Mutating an antibody Fv against the pilus protein PilP

Target, type IV pilus biogenesis protein PilP from Enterobacteriaceae: MTASLPSVSEQPTSKNRKELPIIMEINGKDKRLNAVLRMADGRQTSVTTGSQLPGTSVTVKSISLSGVTLSDGTTLTF

Starting Fv: VH: QVQLVQSGAEVKKPGASVKVSCKASGYIFLLRIMNWVRQAPGQGLEWMGNIQPHNGKTNYNEKFKNRVTMTRDTSTSTVYMELSSLRSEDTAVYYCARVKGRLIHYWGQGTLVTVSS VL: DIVMTQSPDSLAVSLGERATINCKSSQSLLYGNPANNFLTWYQQKPGQPPKLLIYWASTRASGVPDRFSGSGSGTDFTLTISSLQAEDVAVYYCQNGYRPPYTFGGGTKVEIK

Predicted structure:
């Protein structure tokens, strides 16, 4: 999730939290980053921008050294 | 091969400060969090804190928060841990340790810091 | 802070016999699915830095012999050495990876009887 809407009450919050993927690693160089995610069911998957998360309709919107944003507005951090 | 090479042993008096260095090689320095863990002689392991090299952000164990400073130099791929107001109970081996995934996996050789009057 | 309590503090085991080490956390280390227990085991031999042994409570790190196994979930965890070898003489530590401070257990010294 980009932080383009800070303080907006409609941003995802912990009150409706599903068990989120866990960032294990961010790899690559500035232009081409991938993230290794551990899913709530214990599966690990490597994703890039545009990848679909296993078993969901959610996709990866962006990856930076600080975290991953998802198409549903979620921001994953270390 | 991932290598973490630490600075040499130090002897300090109570009240002094010590700064231990940890030079990293064999991986992309900015991509991995570095931890500091210490071990007093004959005692267990104690997590002191960590640092994210790409932005310099730190997370300190509250026990050391007012006395520890962790920094990095991205041009030399080196992290530092400085501990001030040293006491005899700070005598320990200090380790830098890099994560693989979210797990501490690669350890430096350790730096003995002896605090004695 | 999450307090990690190991037992026993030391144990002596005959070569080829089973060694069992317990680790209890003051808070659950489980995130979601039972496979996501943030519990790590380390082995430290004399004069050496610690070595990663088991992660996610039960997954062996690369190169770790299969006589080492980890089990448990939530707050109660066990490291088992099914047939103790001479090279297994070490201190074993569990660690909380769930939230900082990432505290360690007090260690369990394993010796040959």
């Amino acid at each position: 999730m980009t932080a383009s809407l800070p303080s907006v009450s409609e941003q995802p919050t912990s009150k409706n939290r599903k068990e989120l993927p866990i960032i294990m690693e961010i790899n690559g160089k500035d232009k081409r980053l991938n993230a290794v995610l551990r899913m709530a069911d214990g599966r690990q998957t490597s994703v890039t921008t545009g990848s679909q998360l296993p078993g969901t309709s959610v996709t990866v919107k962006s990856i930076s050294l600080s975290g991953v944003t998802l198409s549903d507005g979620t921001t994953l951090t270390f | 091969q991932v290598q973490l090479v630490q600075s040499g042993a130090e002897v300090k008096k109570p009240g002094a400060s010590v700064k231990v260095s940890c030079k990293a090689s064999g991986y992309i320095f900015l991509l991995r969090i570095m931890n500091w863990v210490r071990q007093a002689p004959g005692q267990g392991l104690e997590w002191m804190g960590n640092i994210q090299p790409h932005n310099g952000k730190t997370n300190y164990n509250e026990k050391f928060k007012n006395r520890v400073t962790m920094t990095r130099d991205t041009s030399t791929s080196t992290v530092y841990m400085e501990l001030s107001s040293l006491r005899s109970e700070d005598t320990a081996v200090y380790y830098c340790a890099r994560v693989k995934g979210r797990l501490i996996h690669y350890w430096g050789q350790g730096t003995l810091v002896t605090v004695s009057s | 802070d999450i307090v990690m309590t190991q037992s026993p503090d030391s144990l002596a085991v005959s070569l080829g016999e089973r060694a069992t080490i317990n680790c209890k956390s003051s808070q659950s280390l489980l995130y979601g699915n039972p496979a996501n227990n943030f519990l790590t085991w380390y082995q430290q031999k004399p004069g050496q830095p610690p070595k990663l042994l088991i992660y996610w409570a039960s997954t062996r790190a690369s190169g770790v012999p299969d006589r080492f196994s980890g089990s448990g979930s939530g707050t109660d965890f066990t490291l088992t050495i099914s047939s103790l070898q001479a090279e297994d003489v070490a201190v074993y530590y569990c660690q909380n990876g769930y939230r900082p401070p990432y505290t360690f257990g007090g260690g369990t010294k394993v010796e040959i009887k």

The site comprised the stretch E19 to G28, the segment V36 to G42, and the loop residues L65, S66 and F78. Heavy- and light-chain residues carry the prefixes H: and L:, target residues have none, and numbering is sequential along each chain. All structures and binding effects here were predicted by a model, not measured. Each mutant was built on and compared with the reference, the best design up to that point.

The first mutant was L:Y31->F + L:N33->A + L:W56->Q. L:Y31 had touched E19 and I22 and hydrogen-bonded to the L20 backbone, L:N33 had met A40 and D41, and L:W56 had rested on M24 and R38. The mutant was a far poorer predicted binder. It could not be placed reliably on PilP, leaving the cause open.

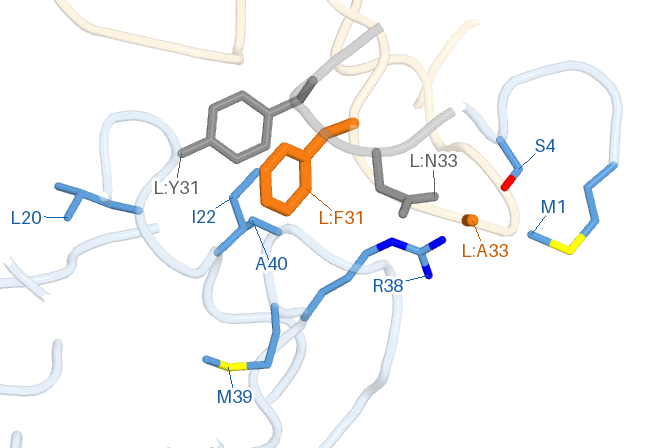
L:Y31->F and L:N33->A near L20, I22 and R38 to A40, with old side chains gray, new ones orange and target residues blue. Dashes in these pictures mark polar contacts in a single prediction; the text follows the consensus of the predictions, so the two can differ.

L:Y31->F + L:N33->A + L:P34->E paired two of those mutations with one at a proline that had no steady contact. This mutant also scored far below the reference and lacked a credible pose, so keeping L:W56 was not enough.

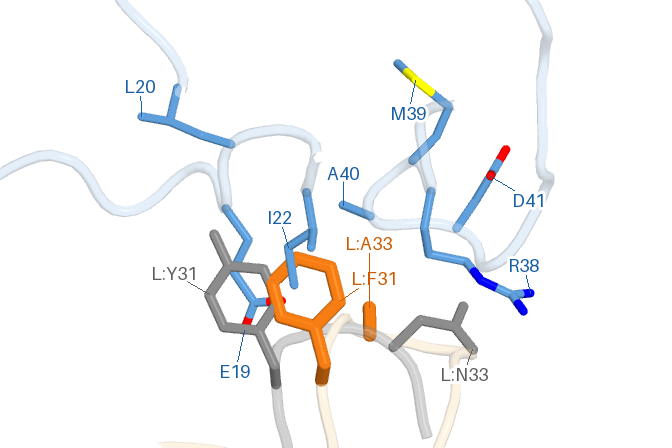
L:Y31->F and L:N33->A beside E19, L20, I22 and R38 to D41.

L:Y31->F + L:W56->Q altered only the aromatic residues over I22 and M24. It was predicted to bind much worse, again with an uncertain placement. Losing a hydroxyl and a large ring together may have left too little to hold this arrangement.

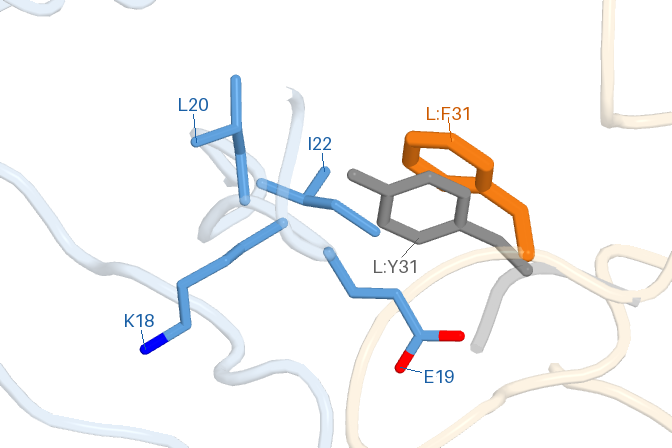
L:Y31->F, overlaid on the reference pose, with K18 to L20 and I22.

In H:R32->L + H:H54->W + L:F38->Y, the arginine had formed a salt bridge with E25 and hydrogen bonds to N27 and the I26 backbone. The histidine had met L65 and S66, and the phenylalanine I22. The mutant was expected to be a far weaker binder, and no dependable complex emerged. Leucine cannot replace arginine's polar bonds, a plausible cause that was not isolated.

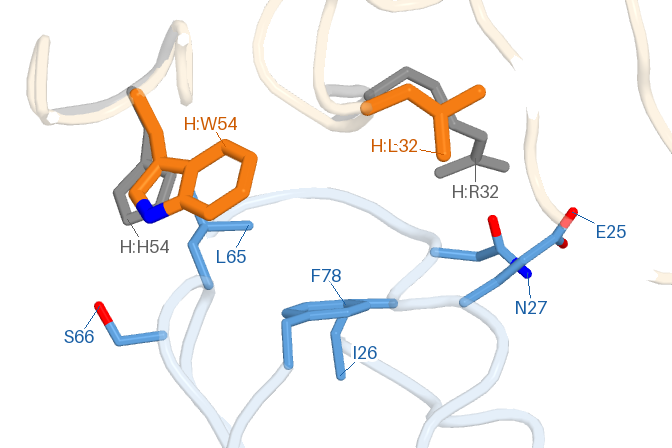
H:R32->L and H:H54->W, overlaid on the reference pose, near E25 to N27, L65, S66 and F78.

H:G101->L + L:Y31->F combined the tyrosine mutation with one at a glycine whose backbone bonded to E25. The pair was predicted to stabilize the complex and became the reference. H:L101 kept the backbone bond and packed against E25 and V36. L:F31 gave up the hydrogen bond to L20 but lay against E19, L20, I22, M39 and A40. Nearby, H:R102 gained a backbone bond with M24 and L:F38 reached M24, while L:N36 lost its bond to A40. Added nonpolar burial probably helped, though the credit could not be divided.

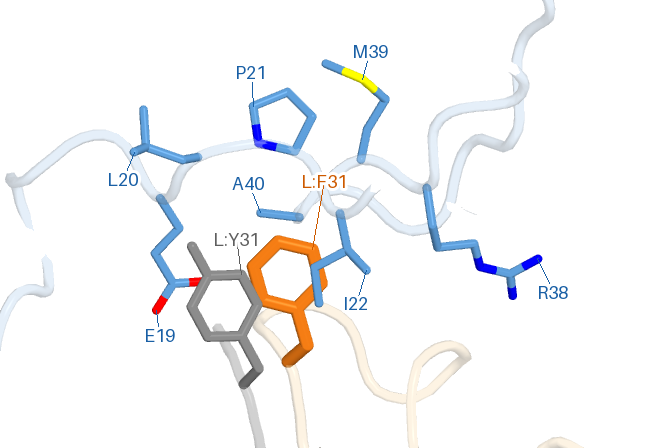
L:Y31->F among E19 to I22 and R38 to A40.

H:V99->T + L:W56->Q changed a valine with no steady target contact and the tryptophan on M24 and R38. This mutant scored above the reference and replaced it. H:T99 stayed clear of PilP, while L:Q56 left M24 and hydrogen-bonded to R38. An amide suits an arginine partner, but this mutation had appeared in earlier low-scoring mutants. Its value may have depended on H:L101 or H:T99.

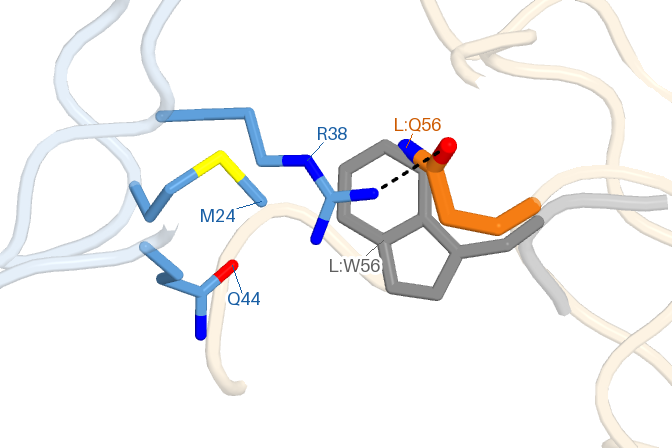
L:W56->Q with M24, R38 and Q44.

L:N33->A + L:P34->E + L:A35->P rewrote part of the first light-chain loop. L:N33 had bonded to the backbones of A40 and D41, while the other two had no steady contact. The result was a better predicted binder, and all three mutations were carried forward. L:A33 retained the backbone bond with A40 and contact with D41, L:E34 grazed D41 and G42, and L:P35 settled against G42. Moving the proline may have shaped the loop to fit this target turn.

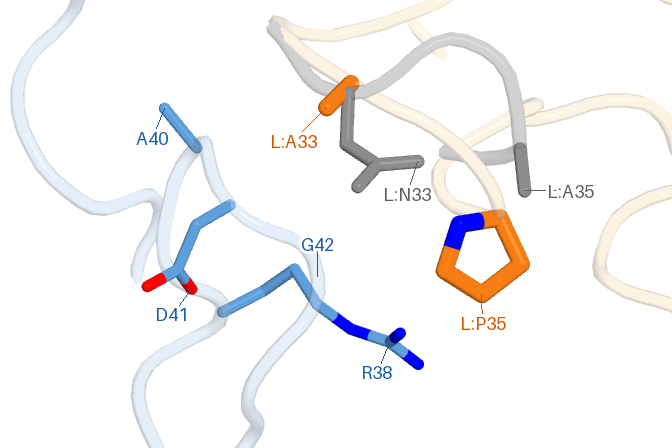
L:N33->A and L:A35->P beside R38 and A40 to G42.

H:R32->K + H:L101->G + L:Q56->W shortened the arginine at E25, I26 and N27, removed the leucine on E25 and V36, and replaced a glutamine by then only brushing R38. It was predicted to destabilize the complex greatly. Lysine kept the salt bridge and N27 bond but missed the I26 backbone. The leucine's packing vanished, and although tryptophan regained M24 and R38, L:F38 lost R38. Any of these losses could have contributed.

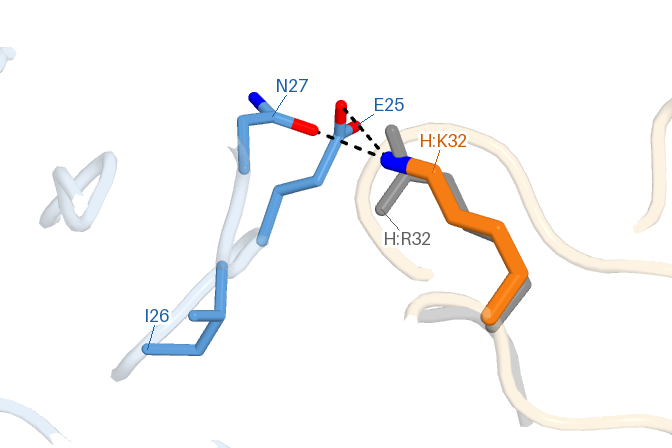
H:R32->K facing E25, I26 and N27.

H:H54->F + L:N36->E exchanged two hydrogen-bonding residues: the histidine had bonded to S66, the asparagine to R38 and the M39 backbone. The mutant scored far below the reference and found no reliable pose. Glutamate might seem a good partner for R38, but neither it nor phenylalanine has a side chain that normally donates hydrogen bonds, which may have mattered more.

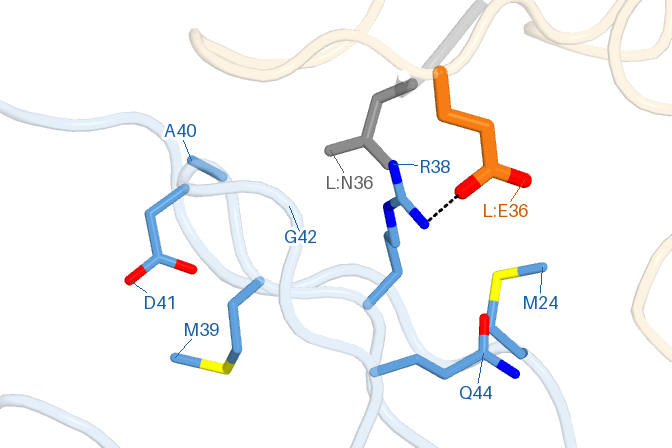
L:N36->E near M24, R38 to G42 and Q44.

H:L31->F + L:F31->Y enlarged a leucine that skimmed I26 to G28 and L65, and restored the hydroxyl on the ring between I22 and A40. Predicted binding was essentially unchanged, and the reference stood. H:F31 packed against N27, G28, L33 and L65, and L:Y31 bonded to the backbones of L20, R38 and A40. However, L:A33 lost D41 and L:F38 lost R38. These losses, or the cost of burying a hydroxyl, perhaps offset the gains.

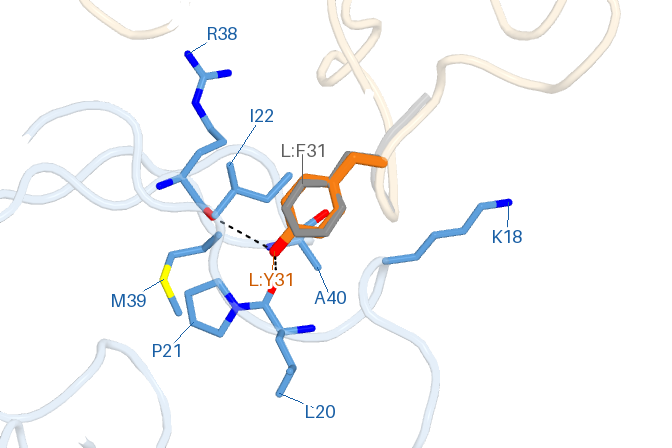
L:F31->Y with K18, L20 to I22 and R38 to A40.

In H:L30->H + L:P35->V + L:Y98->H, the old residues had lightly touched L65, rested on G42 and covered I22, respectively. The mutant was expected to be a much weaker binder. H:H30 packed on L65, but L:V35 only grazed R38 and G42, L:H98 left I22, and both L:F31 and L:F38 lost R38. Looser light-chain packing was the likely cost.

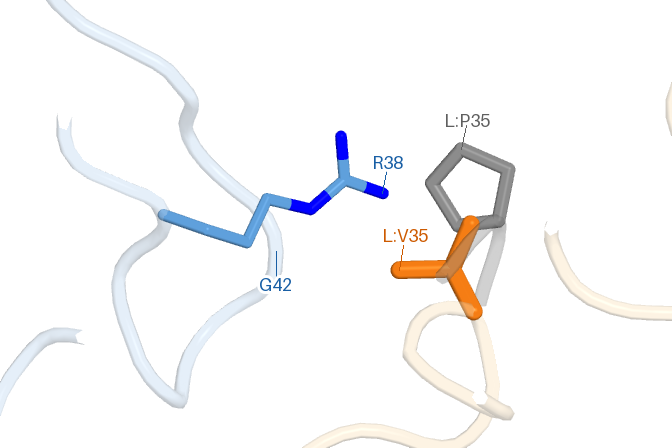
L:P35->V next to R38 and G42.

H:L31->M + H:R102->S + L:G32->D changed the leucine skimming N27, the arginine lying along I22 and M24, and a glycine close to E19 and A40. It was predicted to bind far worse and could not be positioned with confidence. Serine is too short to reproduce the arginine's packing, and aspartate could have repelled E19, but neither explanation was tested alone.

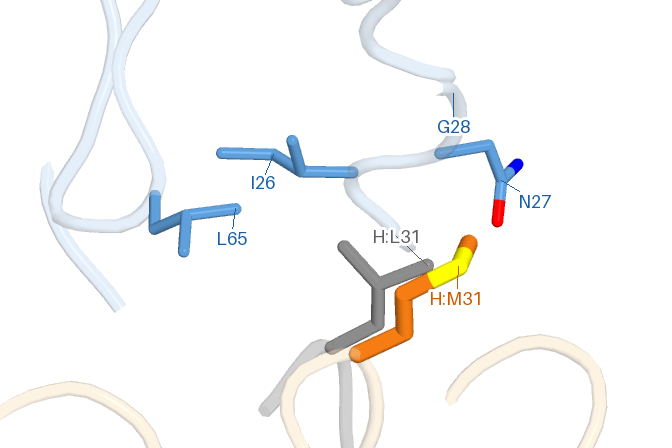
H:L31->M, overlaid on the reference pose, near I26 to G28 and L65.

H:N55->S + L:P35->S + L:N36->V replaced an asparagine bonded to S66, the proline on G42, and the asparagine bonded to R38 and M39. This was a poorer predicted binder. H:S55 lost S66, L:S35 made only glancing contacts, and L:V36 touched R38 without hydrogen bonding. L:A33 also let go of A40 and D41, suggesting that the loop had slipped from the turn.

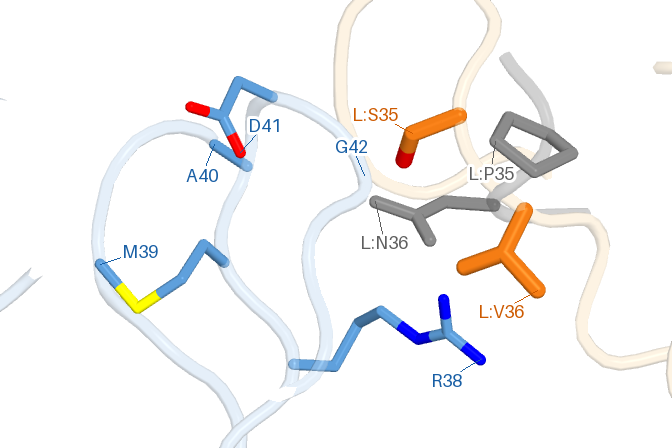
L:N36->V and L:P35->S along R38 to G42.

H:L101->G + L:Q56->W reverted the leucine on E25 and V36 and the glutamine near R38, this time leaving H:R32 intact. The mutant scored far below the reference. Glycine kept only the backbone bond to E25, tryptophan returned to M24 and R38, and L:F38 again lost R38. These reversions thus sufficed for a large drop, so the earlier one could not be blamed on lysine.

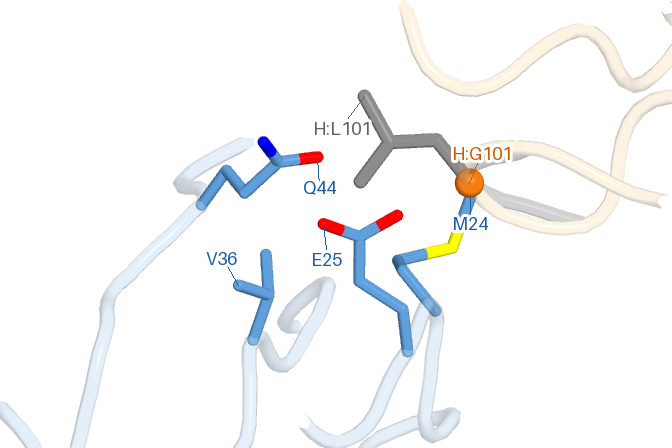
H:L101->G with M24, E25, V36 and Q44.

H:R102->F + L:F31->Y changed the arginine on I22 and M24 and the ring between I22 and A40. It was expected to be a far weaker binder, with no trustworthy pose. Because the tyrosine had been tolerated alongside H:F31, suspicion fell on H:F102, whose rigid ring may not have fitted where a flexible chain had lain.

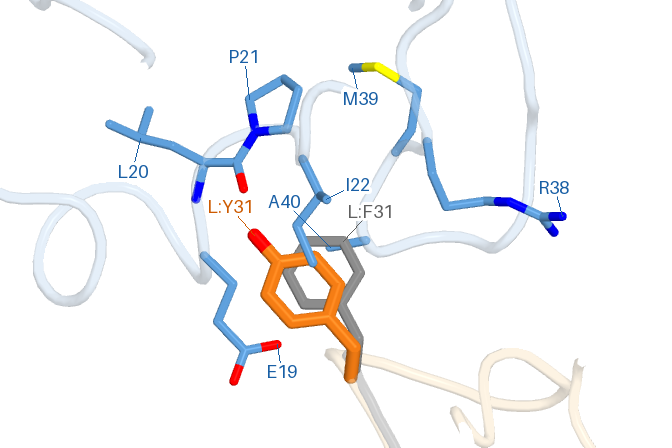
L:F31->Y, overlaid on the reference pose, among E19 to I22 and R38 to A40.

The best design overall was therefore H:V99->T + H:G101->L + L:Y31->F + L:N33->A + L:P34->E + L:A35->P + L:W56->Q. It had a confidently modelled interface and was predicted to bind far better than the starting Fv.

Final Fv: VH: QVQLVQSGAEVKKPGASVKVSCKASGYIFLLRIMNWVRQAPGQGLEWMGNIQPHNGKTNYNEKFKNRVTMTRDTSTSTVYMELSSLRSEDTAVYYCARTKLRLIHYWGQGTLVTVSS VL: DIVMTQSPDSLAVSLGERATINCKSSQSLLFGAEPNNFLTWYQQKPGQPPKLLIYQASTRASGVPDRFSGSGSGTDFTLTISSLQAEDVAVYYCQNGYRPPYTFGGGTKVEIK

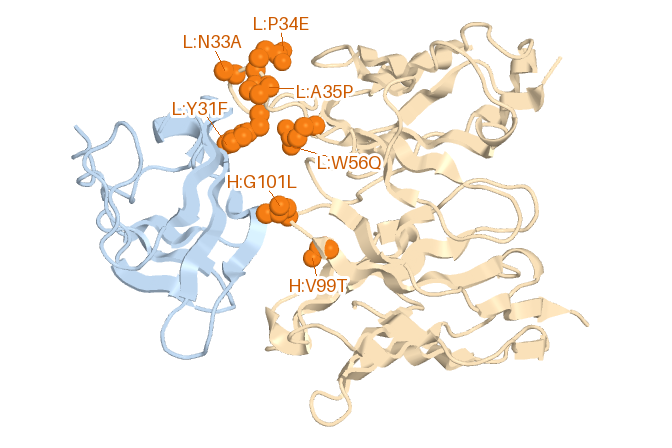
The final complex, with PilP pale blue, the Fv pale orange and side chains differing from the start as orange spheres.

Against PilP, the predictions favored covering I22 and M24 with aromatic rings at L:31, L:38 and L:98 and the long arginine at H:102. Around E25, they favored keeping the positive charge at H:32 and adding leucine at H:101 to reach V36. The R38 to G42 segment was best matched by a hydrogen-bonding asparagine at L:36, a backbone bond from L:33 and proline at L:35, with glutamine at L:56 preferred in combination with H:L101 and H:T99. At S66, the favored designs retained the polar H:H54 and H:N55.

The predictions argued against replacing these hydrogen-bonding residues with nonpolar ones, putting serine or phenylalanine at H:102, or placing acids at L:32 or L:36. Since every mutant combined mutations, these preferences applied to combinations: several mutations in the best design had first appeared in mutants that scored far below the start.